# Editing an antibody Fv against a Cellvibrionales nucleotidyltransferase domain

The binder covers a mostly helical surface where exposed hydrophobic side chains lie among serines and glutamates. This surface belongs to a PII-uridylyltransferase/glutamine-synthetase adenylyltransferase domain-containing protein from Cellvibrionales.

Target sequence: MRARMRSELTAQKDNATRFDLKRDPGGIVDIEFVVQFLVLAHADEFPSLTKWSDVIRLLEALGQKLLISPADASALSEAYLAYRGAIHVLTLEGLGPRVSDAAYSSQREQVRRVAESLLPGL

Starting Fv: VH: EVQLQESGPSLVKPSQTLSLTCSVTGVSIKFRPLNWIRKFPGNKFEYMGYINFRGYTKYNPSLKSRISFTRDTSKNQFYLKLNSVTTEDTATYYCAINFLQIWGAGTTVTVSS VL: DVVMTQSPVSLPVSLGDQASISCRSSQSVSNSNGDSFVHWFLQKPGQSPKLLIYKNSLRLSGVPDRFSGSGSGTDFTFKISRVEAEDLGVYFCFQDLQPFYTFGGGTKLEIK

Folding the sequences together gives this model.
Amino acid sequence: MRARMRSELTAQKDNATRFDLKRDPGGIVDIEFVVQFLVLAHADEFPSLTKWSDVIRLLEALGQKLLISPADASALSEAYLAYRGAIHVLTLEGLGPRVSDAAYSSQREQVRRVAESLLPGL
Amino acid sequence: EVQLQESGPSLVKPSQTLSLTCSVTGVSIKFRPLNWIRKFPGNKFEYMGYINFRGYTKYNPSLKSRISFTRDTSKNQFYLKLNSVTTEDTATYYCAINFLQIWGAGTTVTVSS
Amino acid sequence: DVVMTQSPVSLPVSLGDQASISCRSSQSVSNSNGDSFVHWFLQKPGQSPKLLIYKNSLRLSGVPDRFSGSGSGTDFTFKISRVEAEDLGVYFCFQDLQPFYTFGGGTKLEIK
């Protein structure tokens, strides 16, 4: 784990085939848009959803209300935590939010799948 | 009280298209994933797929070339079409929302000559 | 596809007995954190299915605490601590972790 994490982080300087943890498809911005949209869509029915700004707490609440499938809620939460953890390490090292294009491939695909199913394409 | 009700033909001939409607009362379908499930004779369920509140669909690969979902938020209804039916499509068809928390009563469709 | 295998197919009980239903998946339906994406439904005679338990062990609001789920990895168990007449029907497991989502074959809970 630790050695693999360092290898993925040090590959950041090769920008040709990088994954941007924040902005690329399957990244943090997709997760945040999904959460923001679901909160807005259901806030009248469930006013408690407006109580939190924490993405993880909101994903848990949305999942407990079955407004998103349990597996999808967990996939988004786990990816978000992993990406935030990676960004925190990169920031402490003075680096931007990019990792190897091979990194997080499973999490990225799951987030892309959920985001494409829930966010606008038309 | 939230209620879902399936409607459509109870008998369809082989090679025809099956069309079903799910009518929803008590809650808007506008922002909810909308699911179709069927139960074959012998208590075997098959999850058929969903249409989400943005109009994106995901279908069971076993049905992909034959099935389509649509919705009409102004009527609070969503729809299933299944093309080229055979006797193997004989089943009770259910609609569901909120992950499969709330189900319709089901409608039985027989495919027979 | 993930095959969900339930046993027994039929479970005769007396009222007040404990009932135990097994569901085994052909692939893991648990994530790396140990959360399991197995859900349990009851279909009573003449009714539509009702979701009782989601994520293996979480009861929906209004579901009595005599219903419970446990297990991990590929082996899951649904239990009723004291069977009541209203519990009779067919129980199904369902998984939504691995696409495409699949149901078990059902277990009929019936009076001896």
């Amino acid at each position: 784990m630790r050695a693999r994490m360092r290898s993925e982080l040090t590959a950041q300087k090769d920008n040709a085939t990088r994954f941007d943890l924040k902005r690329d498809p399957g990244g943090i911005v997709d997760i945040e848009f999904v959460v923001q949209f679901l909160v807005l869509a259901h806030a009248d029915e469930f006013p408690s959803l407006t109580k939190w700004s924490d993405v993880i707490r909101l994903l848990e609440a949305l999942g407990q209300k079955l407004l998103i499938s349990p597996a999808d809620a967990s996939a988004l939460s786990e990816a978000y935590l992993a990406y935030r953890g990676a960004i925190h390490v990169l920031t402490l090292e003075g680096l931007g939010p990019r990792v190897s294009d091979a990194a997080y491939s499973s999490q990225r695909e799951q987030v892309r799948r959920v985001a494409e199913s829930l966010l606008p394409g038309l | 009280e939230v209620q879902l009700q399936e409607s459509g033909p109870s008998l369809v001939k082989p090679s025809q298209t099956l069309s079903l409607t799910c009518s929803v009362t008590g809650v808007s379908i506008k922002f909810r994933p909308l699911n179709w499930i069927r139960k074959f004779p012998g208590n075997k369920f098959e999850y058929m797929g969903y249409i989400n509140f943005r109009g994106y669909t995901k279908y069971n690969p076993s049905l992909k070339s034959r099935i389509s979902f649509t919705r009409d938020t102004s009527k609070n209804q969503f729809y299933l079409k299944l093309n080229s039916v055979t006797t193997e499509d004989t089943a009770t068809y259910y609609c569901a929302i909120n992950f499969l928390q709330i189900w319709g009563a089901g409608t039985t469709v027989t495919v027979s000559s | 596809d993930v095959v969900m295998t339930q046993s027994p197919v039929s479970l005769p009980v007396s009222l007040g007995d404990q009932a135990s239903i097994s569901c085994r998946s052909s692939q893991s339906v648990s994530n790396s954190n140990g959360d399991s994406f197995v859900h349990w439904f009851l279909q009573k005679p003449g009714q539509s299915p009702k979701l009782l338990i989601y994520k293996n062990s979480l009861r929906l609001s209004g579901v009595p605490d005599r219903f419970s789920g446990s297990g991990s990895g590929t082996d899951f168990t649904f239990k009723i601590s004291r069977v009541e007449a209203e519990d009779l029907g067919v129980y199904f497991c369902f998984q939504d972790l691995q696409p495409f989502y699949t149901f078990g074959g059902g277990t009929k809970l019936e009076i001896k």

Binder residues carry H: or L: for the heavy or light chain, and unprefixed residues are the target's. Numbering runs sequentially along each chain, with no antibody scheme. The site spans three stretches, roughly F37 to E45, G63 to E78, and R113 to P120.

All structures here are modeled, so every effect on binding is a prediction, not a measurement. Each mutant is built on and compared with the baseline, the best design so far.

## H:F53V + H:F99I

H:F53 in CDR-H2 rests on F37 and L118, while H:F99 in CDR-H3 covers L66, S69 and P70. If H:F53V + H:F99I is applied, binding is predicted to drop sharply. No reliable pose emerges. The smaller, branched side chains may leave gaps where the rings lay, though neither edit is tested alone.

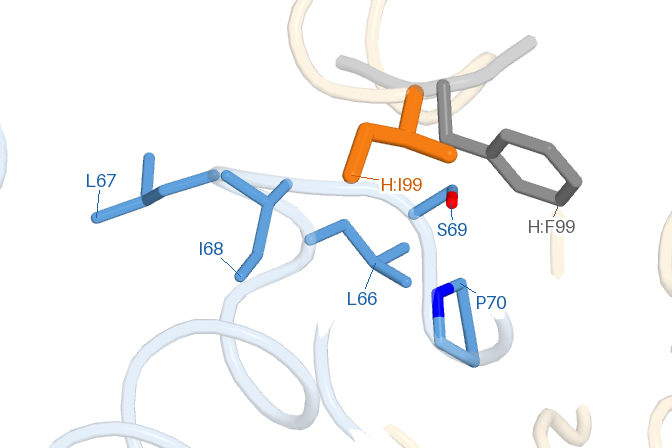
H:F99I beside target L66 to P70, with the old side chain gray, the new one orange and target residues blue. The close-ups each come from a single predicted structure, whose polar contacts are dashed; only those that persist from model to model count as bonds in the text.

## H:F31Y + L:D96N

H:F31 in CDR-H1 touches F37 and A41, and its backbone hydrogen-bonds to H42. L:D96 in CDR-L3 bonds to S69 and the A71 backbone. Note on this pair: predicted binding goes far down. The complex is too uncertain to interpret. The added hydroxyl may suit the hydrophobic patch poorly, or the amide may accept hydrogen bonds less well than the carboxylate.

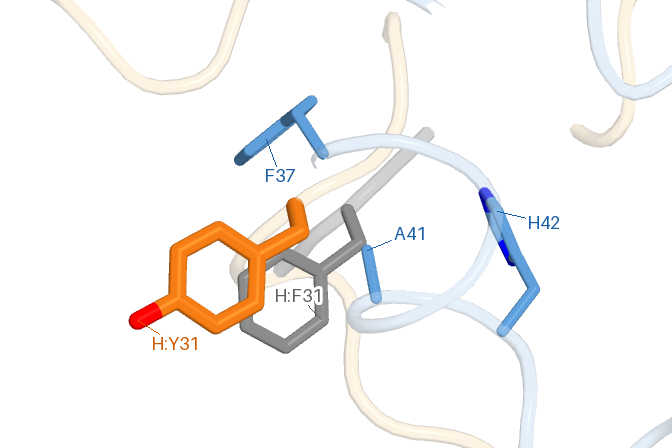
H:F31Y with target F37, A41 and H42.

## H:P33L + H:F99H

H:P33 in CDR-H1 has no lasting target contact, and H:F99 lies over L66, S69 and P70. For this mutant, predicted affinity declines. H:L33 only grazes S117. H:H99 meets I68 and S69 and bonds to the S69 backbone, but gives up L66 and P70. That bond may not repay the lost hydrophobic packing.

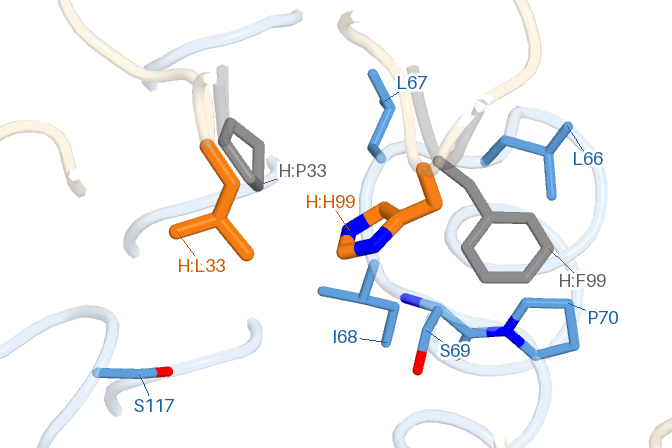
H:F99H and H:P33L with target L66 to P70 and S117.

## H:F53Y + L:N31G

Consider H:F53Y + L:N31G, where the old ring contacts F37 and L118 and the CDR-L1 asparagine bonds to S74 and E78. Relative to the baseline, predicted affinity is essentially unchanged, and the edits are set aside. H:Y53 keeps F37 and trades L118 for L119, while L:G31 makes no stable contact. The asparagine's bonds seem dispensable, perhaps because water replaces them.

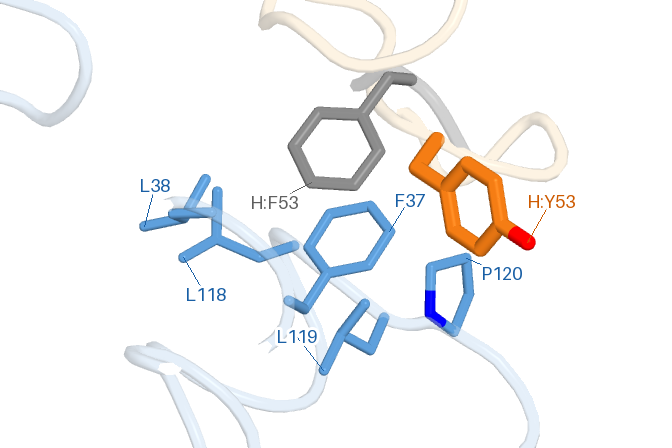
H:F53Y with target F37, L38 and L118 to P120.

## H:R54V + H:N98V

H:R54 in CDR-H2 lies against L119 and P120, and H:N98 in CDR-H3 just brushes L66. If both become valine, binding is expected to fall steeply. The model finds no convincing placement for the Fv. Beta-branched residues might distort either loop, but the contacts do not establish a cause.

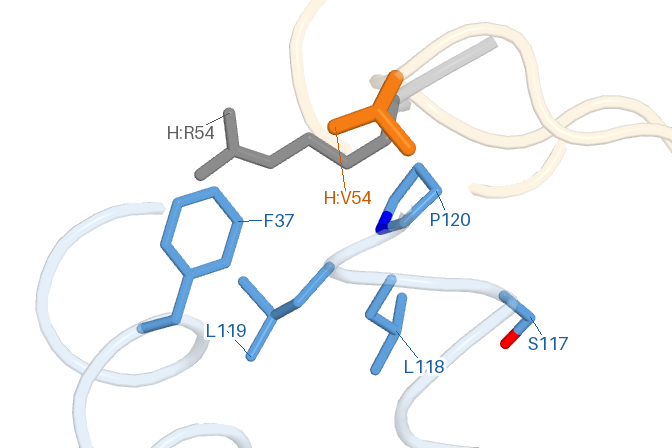
H:R54V with target F37 and S117 to P120.

## H:F31N + H:Q101V

H:F31 sits on F37 and A41, and H:Q101 in CDR-H3 touches L66. Note on H:F31N + H:Q101V: computed binding goes down. H:V101 still reaches L66. H:N31 keeps the backbone bond to H42 and adds a bond to the A41 backbone, but loses F37. Uncovering that aromatic side chain is a plausible cost.

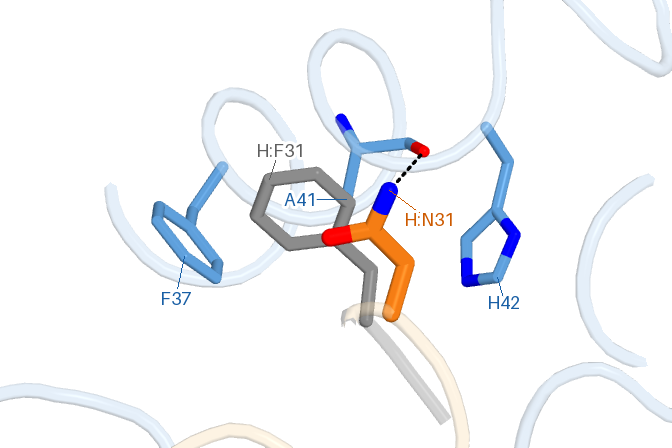
H:F31N with target F37, A41 and H42.

## H:P33Y + H:Y56Q

H:P33 makes no consistent contact, while H:Y56 in CDR-H2 leans on S117. For the H:P33Y + H:Y56Q mutant, predicted affinity improves, and both edits enter the baseline.

H:Y33 hydrogen-bonds to S117 and lies against L118, whereas H:Q56 only skims E116 and S117. Elsewhere, H:R54 trades P120 for S117, and L:D96 loses its bond to the A71 backbone. Tyrosine offers reach and a hydroxyl that the earlier leucine lacks, which may explain the gain, although H:Y56Q could contribute.

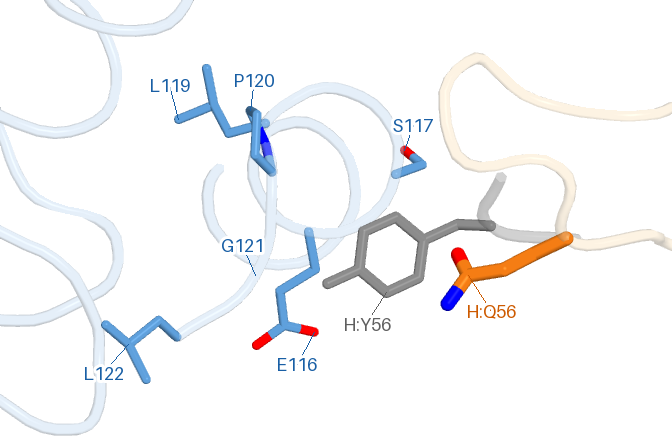
H:Y56Q with target E116, S117 and L119 to L122.

## H:R32H + L:F37V

Consider H:R32H + L:F37V. H:R32 in CDR-H1 rests on H42 and forms a salt bridge with E45, while L:F37 in CDR-L1 covers P70, A71 and S74. Relative to the baseline, predicted affinity is greatly lowered, and no dependable pose is found. The shorter, mostly neutral histidine probably cannot sustain the salt bridge, and valine may cover too little surface.

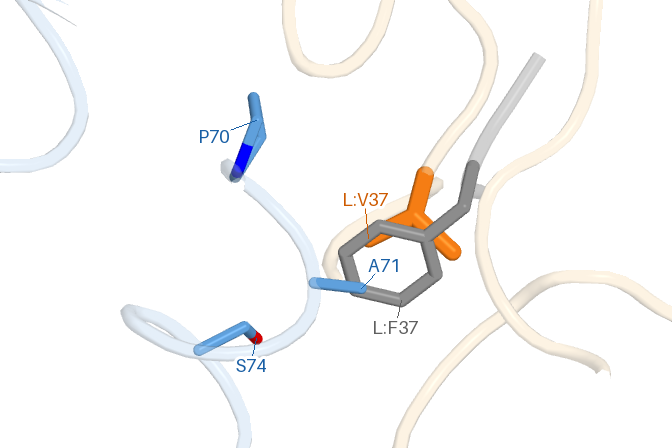
L:F37V with target P70, A71 and S74.

## L:N31D + L:F37W

In this baseline, L:N31 bonds to E78, and L:F37 lies across P70, A71 and S74. If L:N31D + L:F37W is applied, modeled binding goes far down. The new contacts cannot be assigned with confidence. Aspartate may repel E78, a penalty the tolerated glycine avoids, and tryptophan may be too bulky for the site.

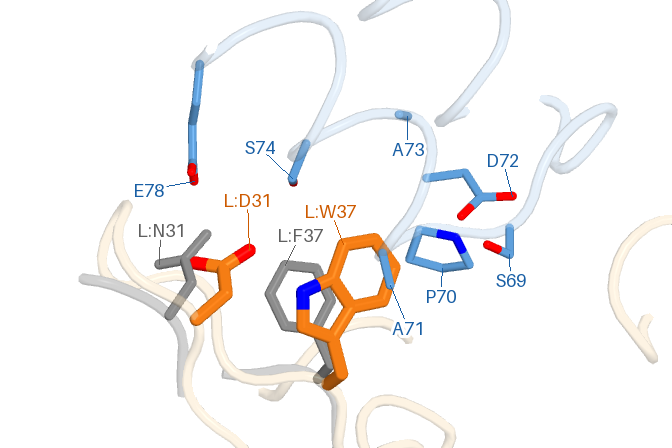
L:F37W and L:N31D laid onto the baseline pose, with target S69 to S74 and E78.

## H:N52R + L:F37Y

H:N52 in CDR-H2 touches S117, and L:F37 contacts P70, A71 and S74. Note on these edits: predicted binding goes down.

L:Y37 preserves the ring's contacts and adds a hydrogen bond to S74. H:R52 keeps S117 but presses close to the positively charged R113. Despite new bonds nearby, H:Y33 loses L118 and H:F53 loses F37. Repulsion and disturbed packing probably outweigh the additions, and the effect of L:F37Y alone remains unknown.

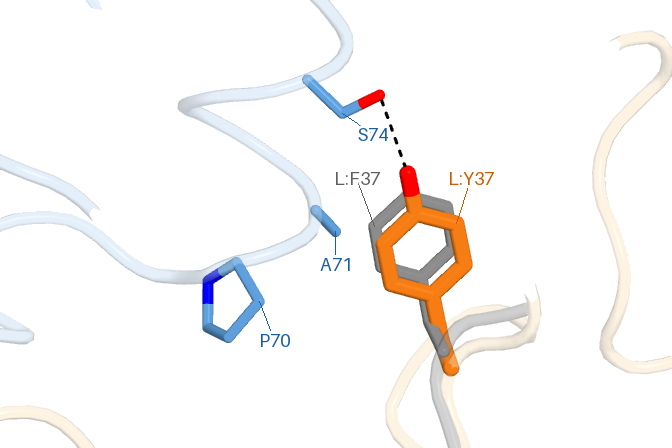
L:F37Y with target P70, A71 and S74.

## L:N33S + L:F37W

L:N33 in CDR-L1 touches and hydrogen-bonds to E78, along the helix from where L:F37 meets P70, A71 and S74. For this mutant, computed affinity declines steeply, with no trustworthy pose. Both tryptophan mutants fare badly, which suggests crowding, but serine may also be too short to reach E78.

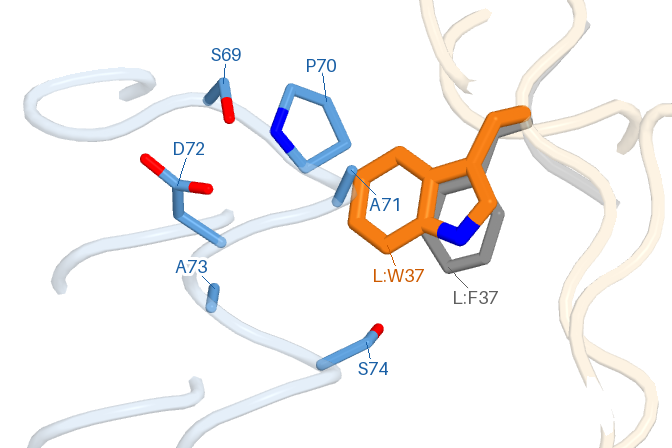
L:F37W laid onto the baseline pose, with target S69 to S74.

## L:D96E + L:P99R

Consider L:D96E + L:P99R, both in CDR-L3. L:D96 now only brushes S69, P70 and A71, and L:P99 has no persistent contact. Relative to the baseline, predicted affinity is raised, so both edits carry forward.

L:E96 sits against A71 and hydrogen-bonds to S69 and the A71 backbone. Its extra methylene plausibly brings the carboxylate back within reach of the start of this helix, where backbone amides welcome an acceptor. Meanwhile L:Y54 loses L66 and L:K55 loses P70. L:R99 finds no steady partner, though an indirect contribution is possible.

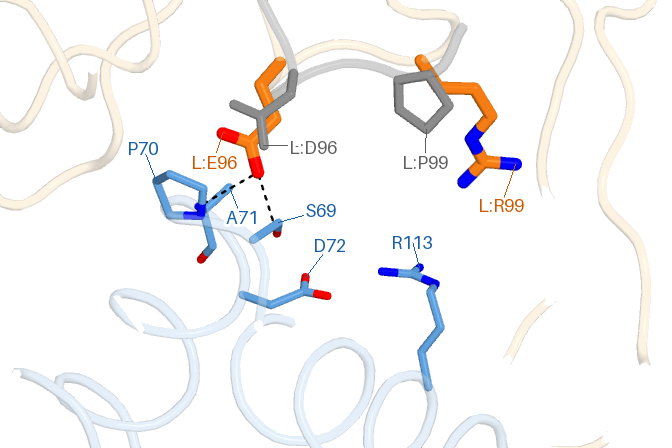
L:D96E and L:P99R with target S69 to D72 and R113.

## H:F31I + L:L60Y

H:F31 covers F37 and A41 with a backbone bond to H42, and L:L60 in CDR-L2 touches L66. If H:F31I + L:L60Y is applied, binding is predicted to stay about flat, and the baseline is unchanged.

Both new side chains keep their packing partners. The H42 bond disappears, while CDR-H3 gains contacts along K65 to L67. Isoleucine appears to be an adequate hydrophobic substitute for this ring.

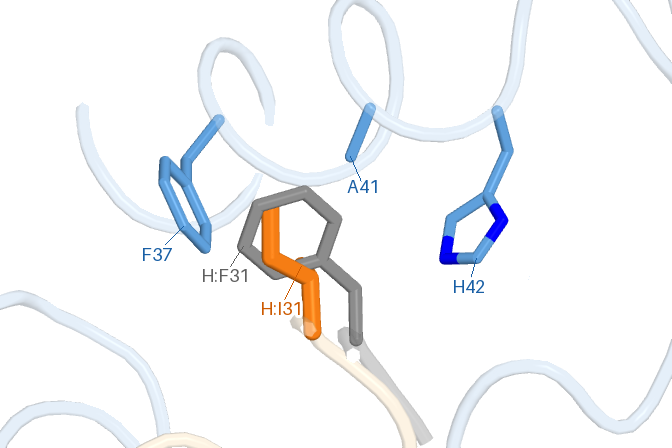
H:F31I with target F37, A41 and H42.

## H:F53R + H:R54S

H:F53 now contacts F37, L38 and L118, while H:R54 touches S117 and bonds to the E116 backbone. Note on H:F53R + H:R54S: predicted binding goes up, and the mutant becomes the baseline.

H:R53 gives up F37 but retains L38 and L118, and hydrogen-bonds to S117 and the L67 backbone. H:S54 nestles against L118 and P120, and both new residues form backbone-to-backbone bonds with S117. H:Y33 now merely rests on S117, and H:F31 loses its H42 bond. Arginine's aliphatic stem probably replaces much of the ring's packing while its tip adds polar contacts, and the small serine may let the loop settle closer.

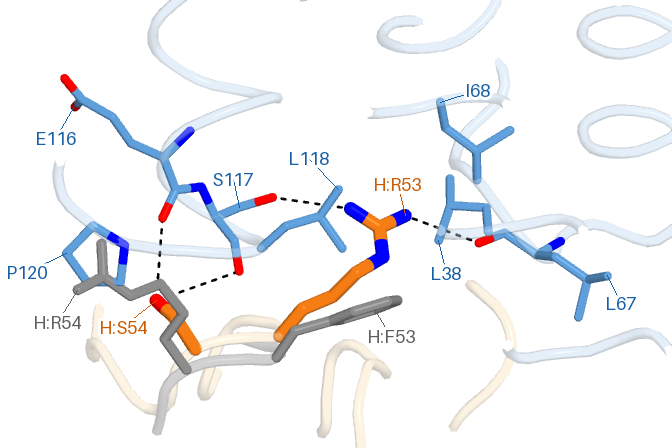
H:F53R and H:R54S with target L38, L67, I68, E116 to L118 and P120.

## H:R32L + L:N33D

H:R32 lies on H42 and pairs with E45, and L:N33 bonds to E78. For this mutant, predicted affinity declines sharply. The binding geometry is unresolved. Leucine cannot form the salt bridge, and aspartate would add negative charge near E78, which already has L:D35 close by. Either could account for the loss.

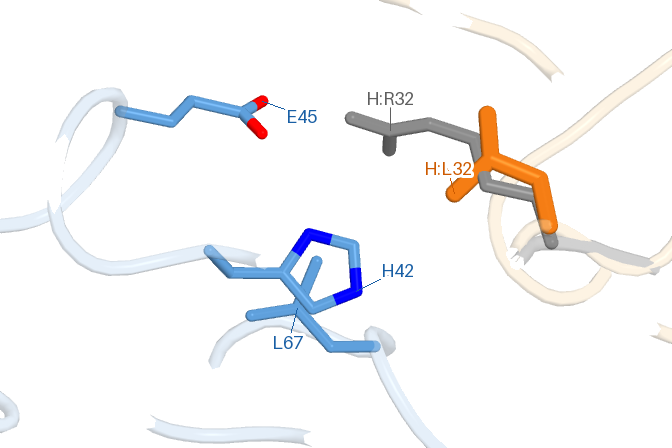
H:R32L laid onto the baseline pose, with target H42, E45 and L67.

## H:P33Y + H:F53R + H:R54S + H:Y56Q + L:D96E + L:P99R

The best design overall combines these edits. Its modeled interface is confident, and it is predicted to bind far better than the starting Fv.

Final Fv: VH: EVQLQESGPSLVKPSQTLSLTCSVTGVSIKFRYLNWIRKFPGNKFEYMGYINRSGQTKYNPSLKSRISFTRDTSKNQFYLKLNSVTTEDTATYYCAINFLQIWGAGTTVTVSS VL: DVVMTQSPVSLPVSLGDQASISCRSSQSVSNSNGDSFVHWFLQKPGQSPKLLIYKNSLRLSGVPDRFSGSGSGTDFTFKISRVEAEDLGVYFCFQELQRFYTFGGGTKLEIK

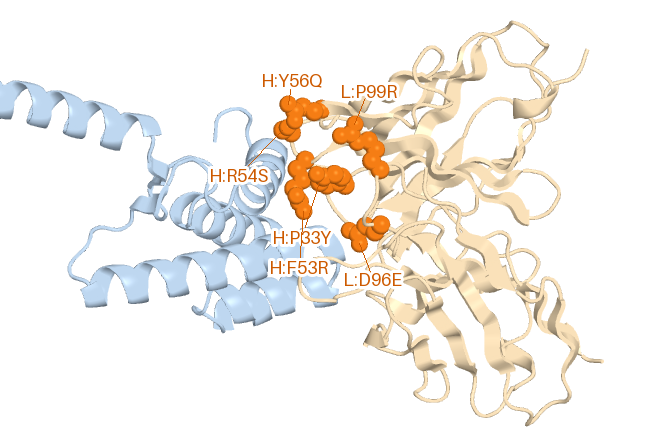
The final complex, with the target pale blue, the binder pale orange and side chains that differ from the start as orange spheres.

## What this target wants from a binder

Because the edits come in pairs, preferences at single positions are inferences. The predictions favor hydrophobic cover from phenylalanine or isoleucine at H:31 over F37 and A41, phenylalanine at H:99 over L66 and P70, and phenylalanine at L:37 over P70, A71 and S74.

Around that packing, they favor polar groups with enough reach: arginine at H:32 for E45, glutamate at L:96 for S69 and the A71 backbone, and asparagine at L:33 for E78. Near S117 and L118, they favor tyrosine at H:33 and arginine at H:53 beside serine at H:54. H:Q56 and L:R99 accompany the gains without a clear contact role.

The predictions disfavor mutants that add acids near E78, put arginine at H:52 beside R113, remove the E45 salt bridge, or greatly shrink or enlarge L:F37. The paired valines at H:54 and H:98 also fare poorly. An extra hydrogen bond generally seems a poor trade when it leaves a hydrophobic patch uncovered.